Reading a nanobody interface with an AraC family regulator

The target is an AraC family transcriptional regulator from Betaproteobacteria, possibly just one domain of it. The binder is a nanobody, and numbering runs sequentially along each chain.

Target sequence: MSKLTFDEFRATALARGFDDVLERHWEPLTVLDTHVHPFSLQALVVSGELWLSVGGITRHLRAGDPFELDFEVPHAERYGPEGATYWVARRVSVAAQAGTPPAA

Starting nanobody: QVQLQESGGGLVQAGGSLRLSCAASRSNTDGFDMNWYRQPPGMQRELVATIFVTDTTVYADSVKGRFTISRDRARNTVYLQMNSLKPEDTGVYYCNAYNLGGSPPSDQFYWGQGTQVTVSS

Predicted complex (target, then binder):
Amino acid sequence: MSKLTFDEFRATALARGFDDVLERHWEPLTVLDTHVHPFSLQALVVSGELWLSVGGITRHLRAGDPFELDFEVPHAERYGPEGATYWVARRVSVAAQAGTPPAA
Amino acid sequence: QVQLQESGGGLVQAGGSLRLSCAASRSNTDGFDMNWYRQPPGMQRELVATIFVTDTTVYADSVKGRFTISRDRARNTVYLQMNSLKPEDTGVYYCNAYNLGGSPPSDQFYWGQGTQVTVSS
């Protein structure tokens, strides 16, 4: 049984204290410029490929490769010619600050 | 592109209830996480509740059991039901939408203007 299912990934992530688990699909050649998000994550690439850049270091991620990002770590992504799919578990920080509201 | 407008704030006695609404326009928010933040007087803004794109919910410890976030996808609206209100719940409440697919960063987060909630003892 070498093949993990989404339901197994989800159950394990929830047991470890993650709040939310979903499958993400990315179109071929998608580019996401440097950004952050108000949650931490652990993910598993299940098909395709992406390049994840954190702190000037780029990792090439393919099916079977895990990755993680801590709360509000800046990162950029680009996706291969077949796109990619990954499963991702997310955990929201109660101390999160998502920026200043627009001026009145 | 998404515009968010909060409503339902006001002055209420301790122990009372309020229901905040966050109406979204110009685009639906089905693919978004929706959040409520609050900023107490003289303090930093803090997360109150999240409803993820999966409809899973998370709450700050200070509001668990008293506040409920919900989403009406047909109306493109998110609610915050606030029960058993306390003076420490006083603050400006902001609706926030996080677009999971957003890029560049300016397309990731959308904020409402805020609605004042004042809880008197």

The site spans strands and loops. The binder's CDR2 lies against target D19, D20, R90 and V92, its CDR1 residue D33 forms a salt bridge with target R90, and its CDR3 reaches target R24 and the loop from H35 to F39. Every structure and outcome here is a model's prediction, plausible but unverified by experiment. Each step makes one or more changes to the incumbent, the best binder so far.

Q: Binder Y98, in CDR3, rests against target H37 and F39. Is Y98S predicted to strengthen the hold on the target?

A: No, predicted binding gets much weaker, and no reliable pose emerges. Serine keeps a hydroxyl but loses the ring, which probably supplies the close fit against those aromatic neighbours.

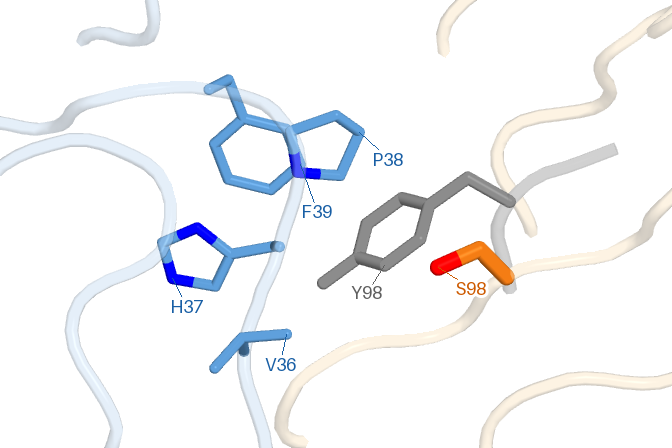
Y98S near target H37, P38 and F39, with the old side chain gray, the new one orange and target residues blue. Only one of the repeated predictions is pictured each time, with dashes for its possible hydrogen bonds; the text goes by what most predictions agree on, which may be fewer bonds.

Q: Binder T56 hydrogen-bonds to target D20, L100 meets target R24 through backbone and side chain, and F109 leans on target P38. Can we order T56W, L100F and F109V together without fear of losing binding?

A: No, binding likely drops. W56 trades the hydrogen bond for contact with target R10, and V109 loses its hold. F100 reaches target R24, H37, F39, V88 and R90, and binder Y98 gains a hydrogen bond to target H37. The added contacts apparently fail to repay the losses, though no single change can be blamed.

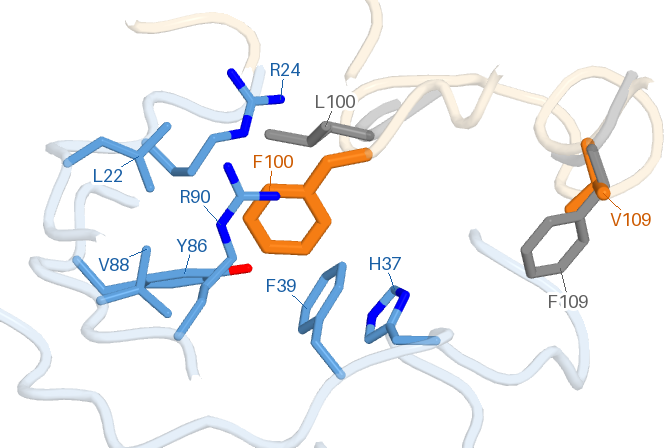
L100F and F109V with target R24, H37, F39, V88 and R90.

Q: Binder F52 covers target D19, D20, R90 and V92, while V53 grazes target L22 and R90, and Q108 lies against target H35. Should a variant with F52L, V53E and Q108S bind more or less avidly?

A: About equally, by prediction. L52 keeps only target D20 and V92, and S108 hardly reaches target H35, but E53 forms a salt bridge with target R24. Gains and losses may cancel, and the incumbent stays.

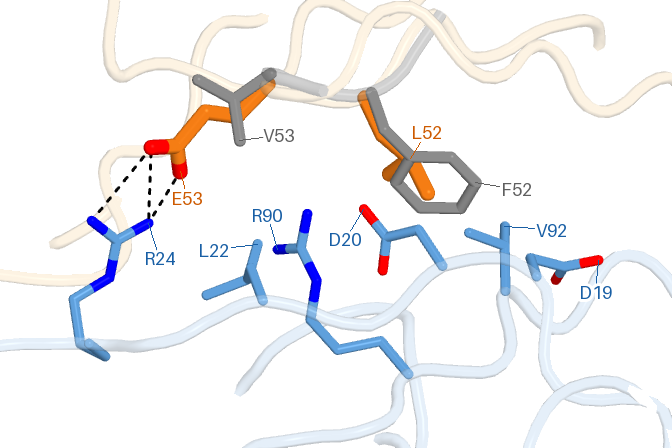
F52L and V53E with target D19, D20, R24, R90 and V92.

Q: Binder Y98 still sits against target H37 and F39. Does Y98R strengthen the modelled grip?

A: No, predicted binding is far weaker, with no dependable pose. Arginine is long but flexible and charged, so size alone seems a poor substitute for an aromatic ring.

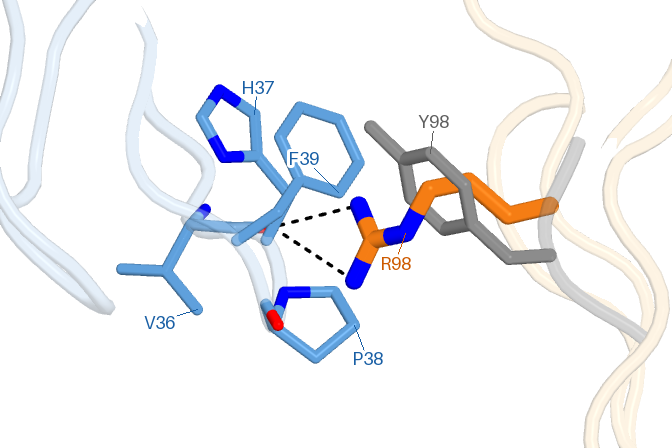
Y98R near target H37, P38 and F39.

Q: Binder F52 lies across target D19, D20, R90 and V92, and G101 skims target R24. Is it safe to order F52R with G101S?

A: No, binding likely falls. R52 forms salt bridges with both target aspartates, but loses target V92 and sits near the like charge of target R90. S101 adds little, and the pose shifts. This patch of mixed charge may suit a neutral side chain better, although the pairing prevents a firm verdict.

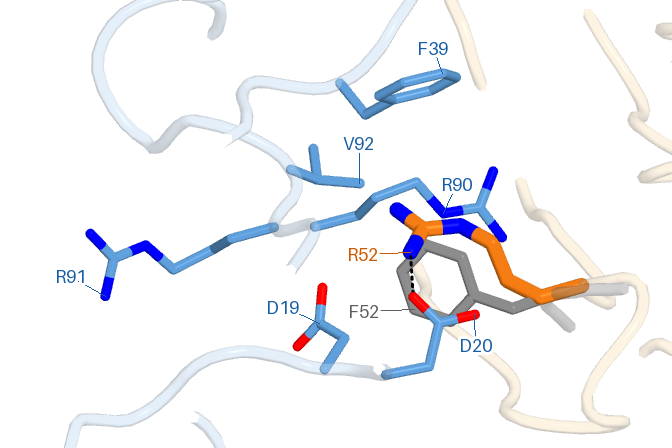
F52R with target D19, D20, R90 and V92.

Q: Binder T56, in CDR2, hydrogen-bonds to target D20. Would you expect T56S to bind more or less avidly?

A: More avidly, the model says, and T56S enters the incumbent. Serine keeps the hydrogen bond and also nestles against target D20. Shedding threonine's methyl group probably lets the hydroxyl settle more comfortably beside the carboxylate.

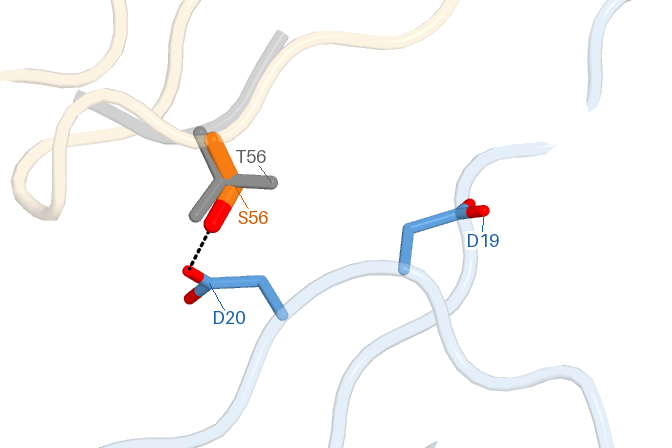
T56S with target D19 and D20.

Q: Binder P105, in CDR3, touches target H35. Is P105I predicted to tighten binding?

A: No, predicted binding stays roughly where it was. Isoleucine makes the same contact, suggesting that either nonpolar side chain serves. We keep proline.

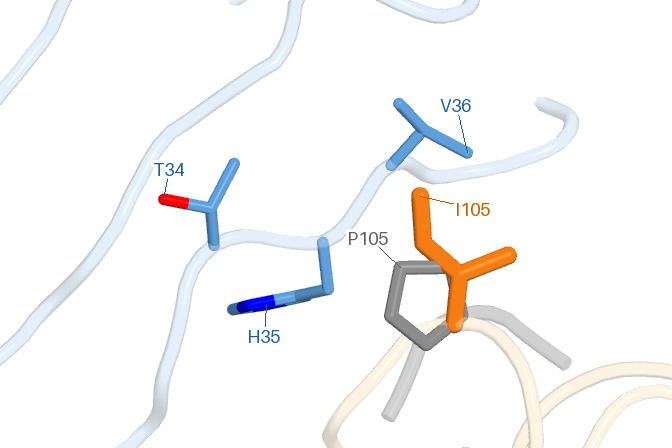
P105I with target T34, H35 and V36.

Q: Binder S103 rests on target L32, while S106 has no lasting contact. Can we order S103G with S106P and expect to keep binding?

A: Yes, binding should hold steady. G103 only brushes target L32 and H35, and P106 finds no partner. In this pose neither serine seems to contribute much, and the incumbent is unchanged.

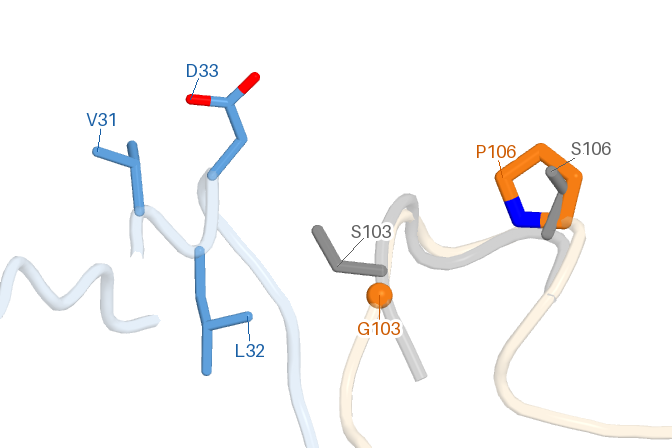
S103G and S106P with target V31, L32 and D33.

Q: In the incumbent, binder Y98 contacts target H37, P38 and F39. Should Y98T bind more or less avidly?

A: Far less avidly, by prediction. T98 makes no stable contact, the pose moves, and binder P105 and Q108 leave target H35. Serine, arginine and threonine all lack the aromatic ring, which likely anchors CDR3 on this target loop.

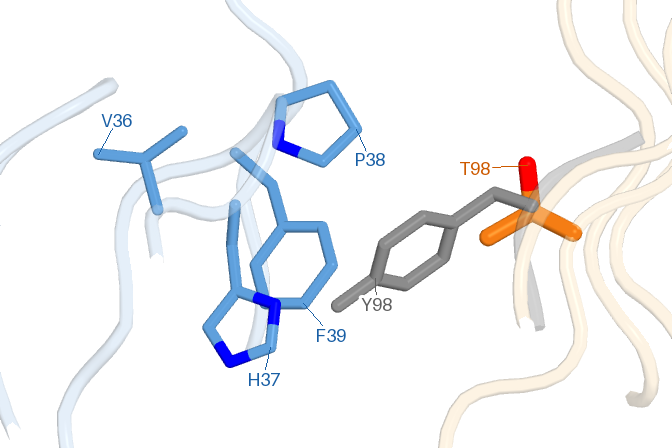
Y98T near target H37, P38 and F39.

Q: The backbone of binder L100 hydrogen-bonds to target R24, and Q108 lies against target H35. Do L100E and Q108V strengthen the computed hold?

A: No, predicted binding weakens. E100 forms salt bridges with target R24 and R90, but the backbone bond disappears, and binder V108 and P105 both fall away from target H35. Charged groups pay to shed water, so the new bridges may not cover those losses.

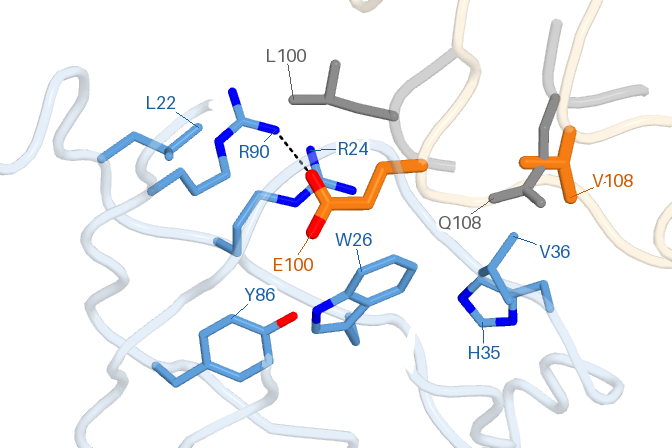
L100E and Q108V with target R24, H35, V36 and R90.

Q: Binder G101 just grazes target R24 and W26. May we order G101H without worrying about binding?

A: Yes, binding should stay about level. Histidine only skims target R24, and binder Q108 loses target H35. The ring seems tolerated without finding useful work, so glycine remains.

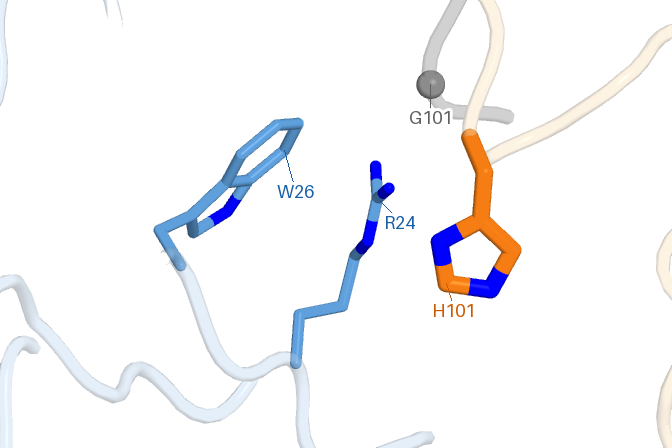
G101H with target R24 and W26.

Q: Binder S106 has no regular partner, and F109 leans on target P38. Is a variant with S106P and F109E expected to bind more or less avidly?

A: More avidly, by prediction, and both changes carry forward. P106 now sits against target W26 and L32, while E109 scarcely reaches target P38. Binder D107 gains a salt bridge with target R24, despite nearing the like charge of target E77, and binder P105 and Q108 leave target H35. CDR3 seems to find a better seat. S106P brought no gain alongside S103G, so the benefit may depend on this pairing.

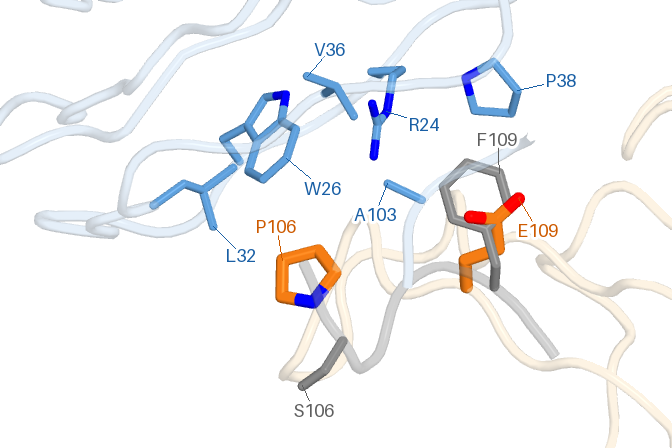
S106P and F109E with target R24, W26, L32 and P38.

Q: Neither binder D55, in CDR2, nor P105 now holds any target residue. Do D55G and P105I strengthen predicted binding?

A: No, it is predicted to be much weaker. Neither new residue makes steady contact, and binder P106 loses target W26 and L32, though binder L100 and G101 gain contacts with target F39 and R24, respectively. Contacts hardly explain so large a fall. Both changes can loosen loops, and the earlier tolerance of P105I may not carry over to this incumbent.

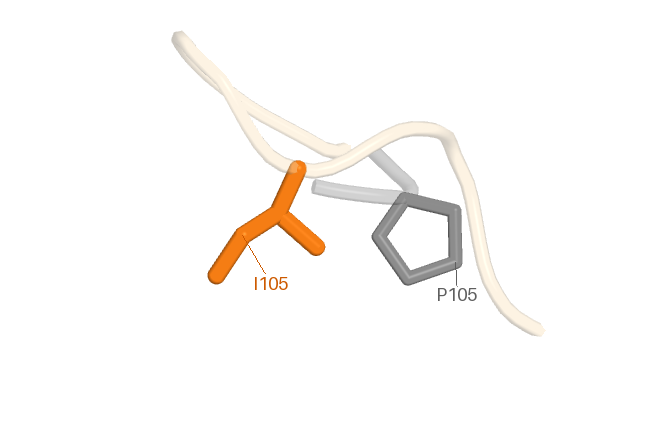
P105I, with no target residue close enough to draw.

Q: Binder D107 forms a salt bridge with target R24, touches target H35 and lies near target E77. Can we order D107I without risking binding?

A: No, binding likely drops. Isoleucine keeps only target H35, and the pose shifts, pulling binder L100 off target R24 and R90, and binder P106 off target W26. The salt bridge probably helps position the loop, outweighing any repulsion from target E77.

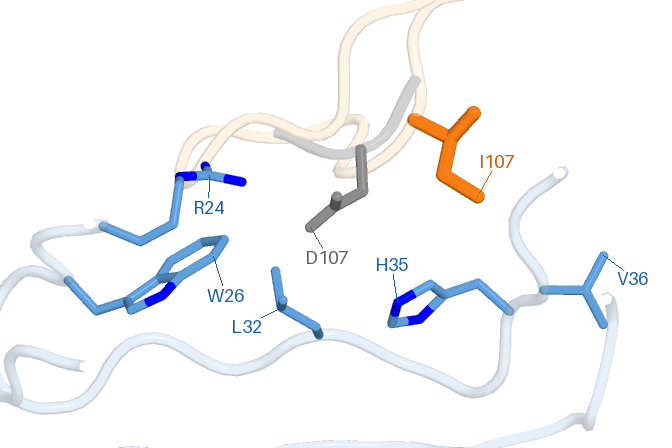
D107I with target R24, W26, L32 and H35.

Q: Binder G31 in CDR1, T57 in CDR2 and P104 in CDR3 all lack steady target contacts. With G31R, T57I and P104R, should it bind more or less avidly?

A: More avidly, the model predicts, and all three join the incumbent. R104 forms a salt bridge with target E27, and binder S103 hydrogen-bonds to that residue's backbone. I57 touches nothing consistently, and R31 sits near the like charge of target R24. Binder L100 loses its backbone bond, and binder P106 leaves target W26. The new hold around target E27 is the likeliest benefit, but no change is tested alone.

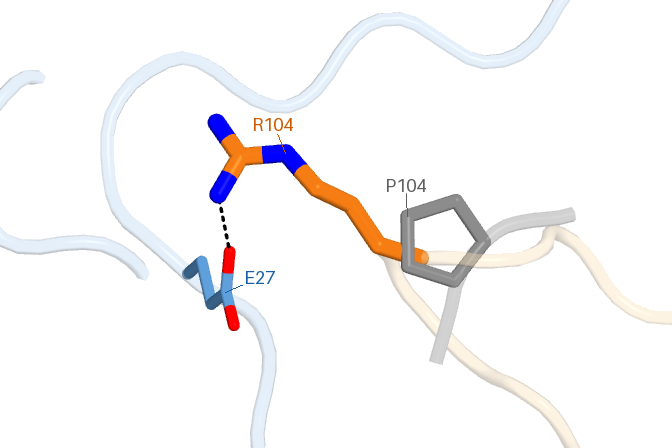
P104R with target E27.

Q: Binder S103 now lies against target E27 and T30, hydrogen-bonding to both. Does S103G strengthen the modelled hold?

A: No, predicted binding gets weaker. Glycine merely brushes target L32, and binder D107 loses its bridge to target R24, although binder L100 regains its backbone bond. A change tolerated earlier alongside S106P now costs something, probably because the serine has acquired hydrogen-bond partners.

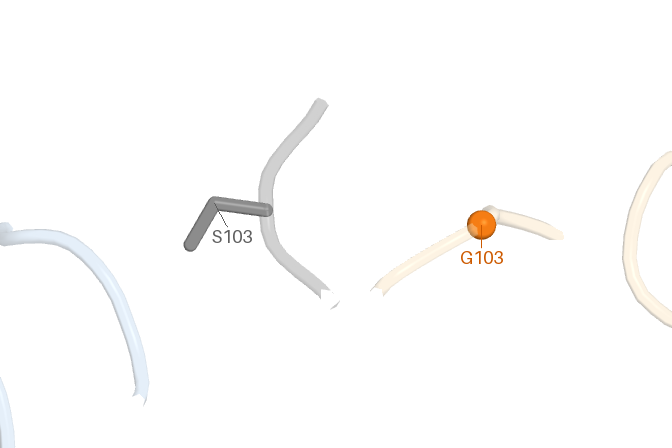
S103G, with the old binder laid onto the new pose and no target residue close enough to draw.

Q: Binder T29 and F32, in CDR1, have no lasting target contacts, while S103 holds target E27 and T30. Can we safely order T29I, F32Y and S103G together?

A: No, binding likely declines. I29 and Y32 find no partners, and the serine's hydrogen bonds and binder D107's bridge vanish again. Binder R104 gains a salt bridge with target D33, without rescuing the design. S103G could account for the result, since it is unfavorable alone.

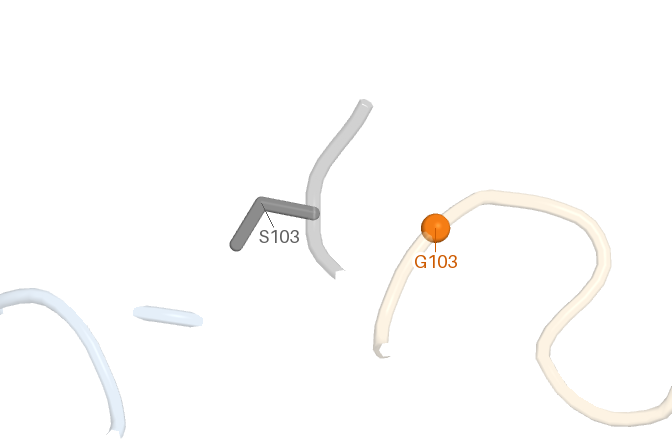
S103G in the triple variant, with the old binder laid onto the new pose and no target residue near enough to show.

The best design overall carries G31R, T56S, T57I, P104R, S106P and F109E. It is predicted to bind far better than the start, with a confidently modelled interface.

Final nanobody: QVQLQESGGGLVQAGGSLRLSCAASRSNTDRFDMNWYRQPPGMQRELVATIFVTDSIVYADSVKGRFTISRDRARNTVYLQMNSLKPEDTGVYYCNAYNLGGSRPPDQEYWGQGTQVTVSS

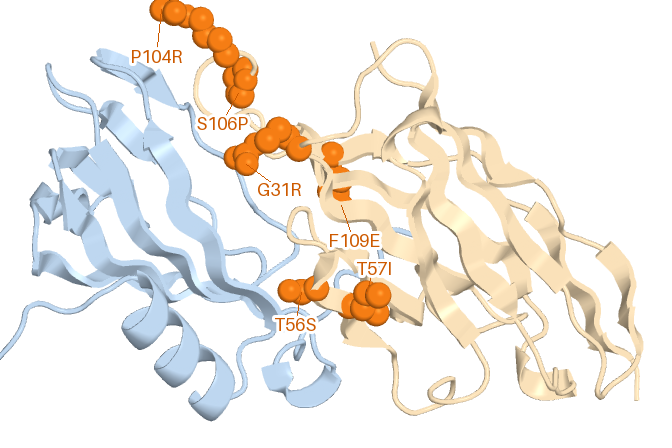
The final complex, with the target pale blue, the binder pale orange and side chains that differ from the start as orange spheres.

What does this target want? Above all, the predictions favor keeping aromatic binder Y98 against target H37, P38 and F39. In CDR2 they favor small hydroxyl side chains at target D20, with binder S56 beside T54, and a neutral, nonpolar residue at binder position 52 reaching target V92. The favored design pairs binder D33 with target R90, binder D107 with target R24 and binder R104 with target E27. Binder L100 lies against those target arginines, and binder S103 hydrogen-bonds to target E27 and T30.

The predictions argue against small polar or charged replacements for binder Y98, and against removing the acid at binder 107 or the hydroxyl at binder 103 once they have partners. More tentatively, they disfavor bulk at binder 56, arginine at binder 52 and glutamate at binder 100, each tried only alongside other changes. They also counsel care with binder D55 and P105, which may support the loops without touching the target.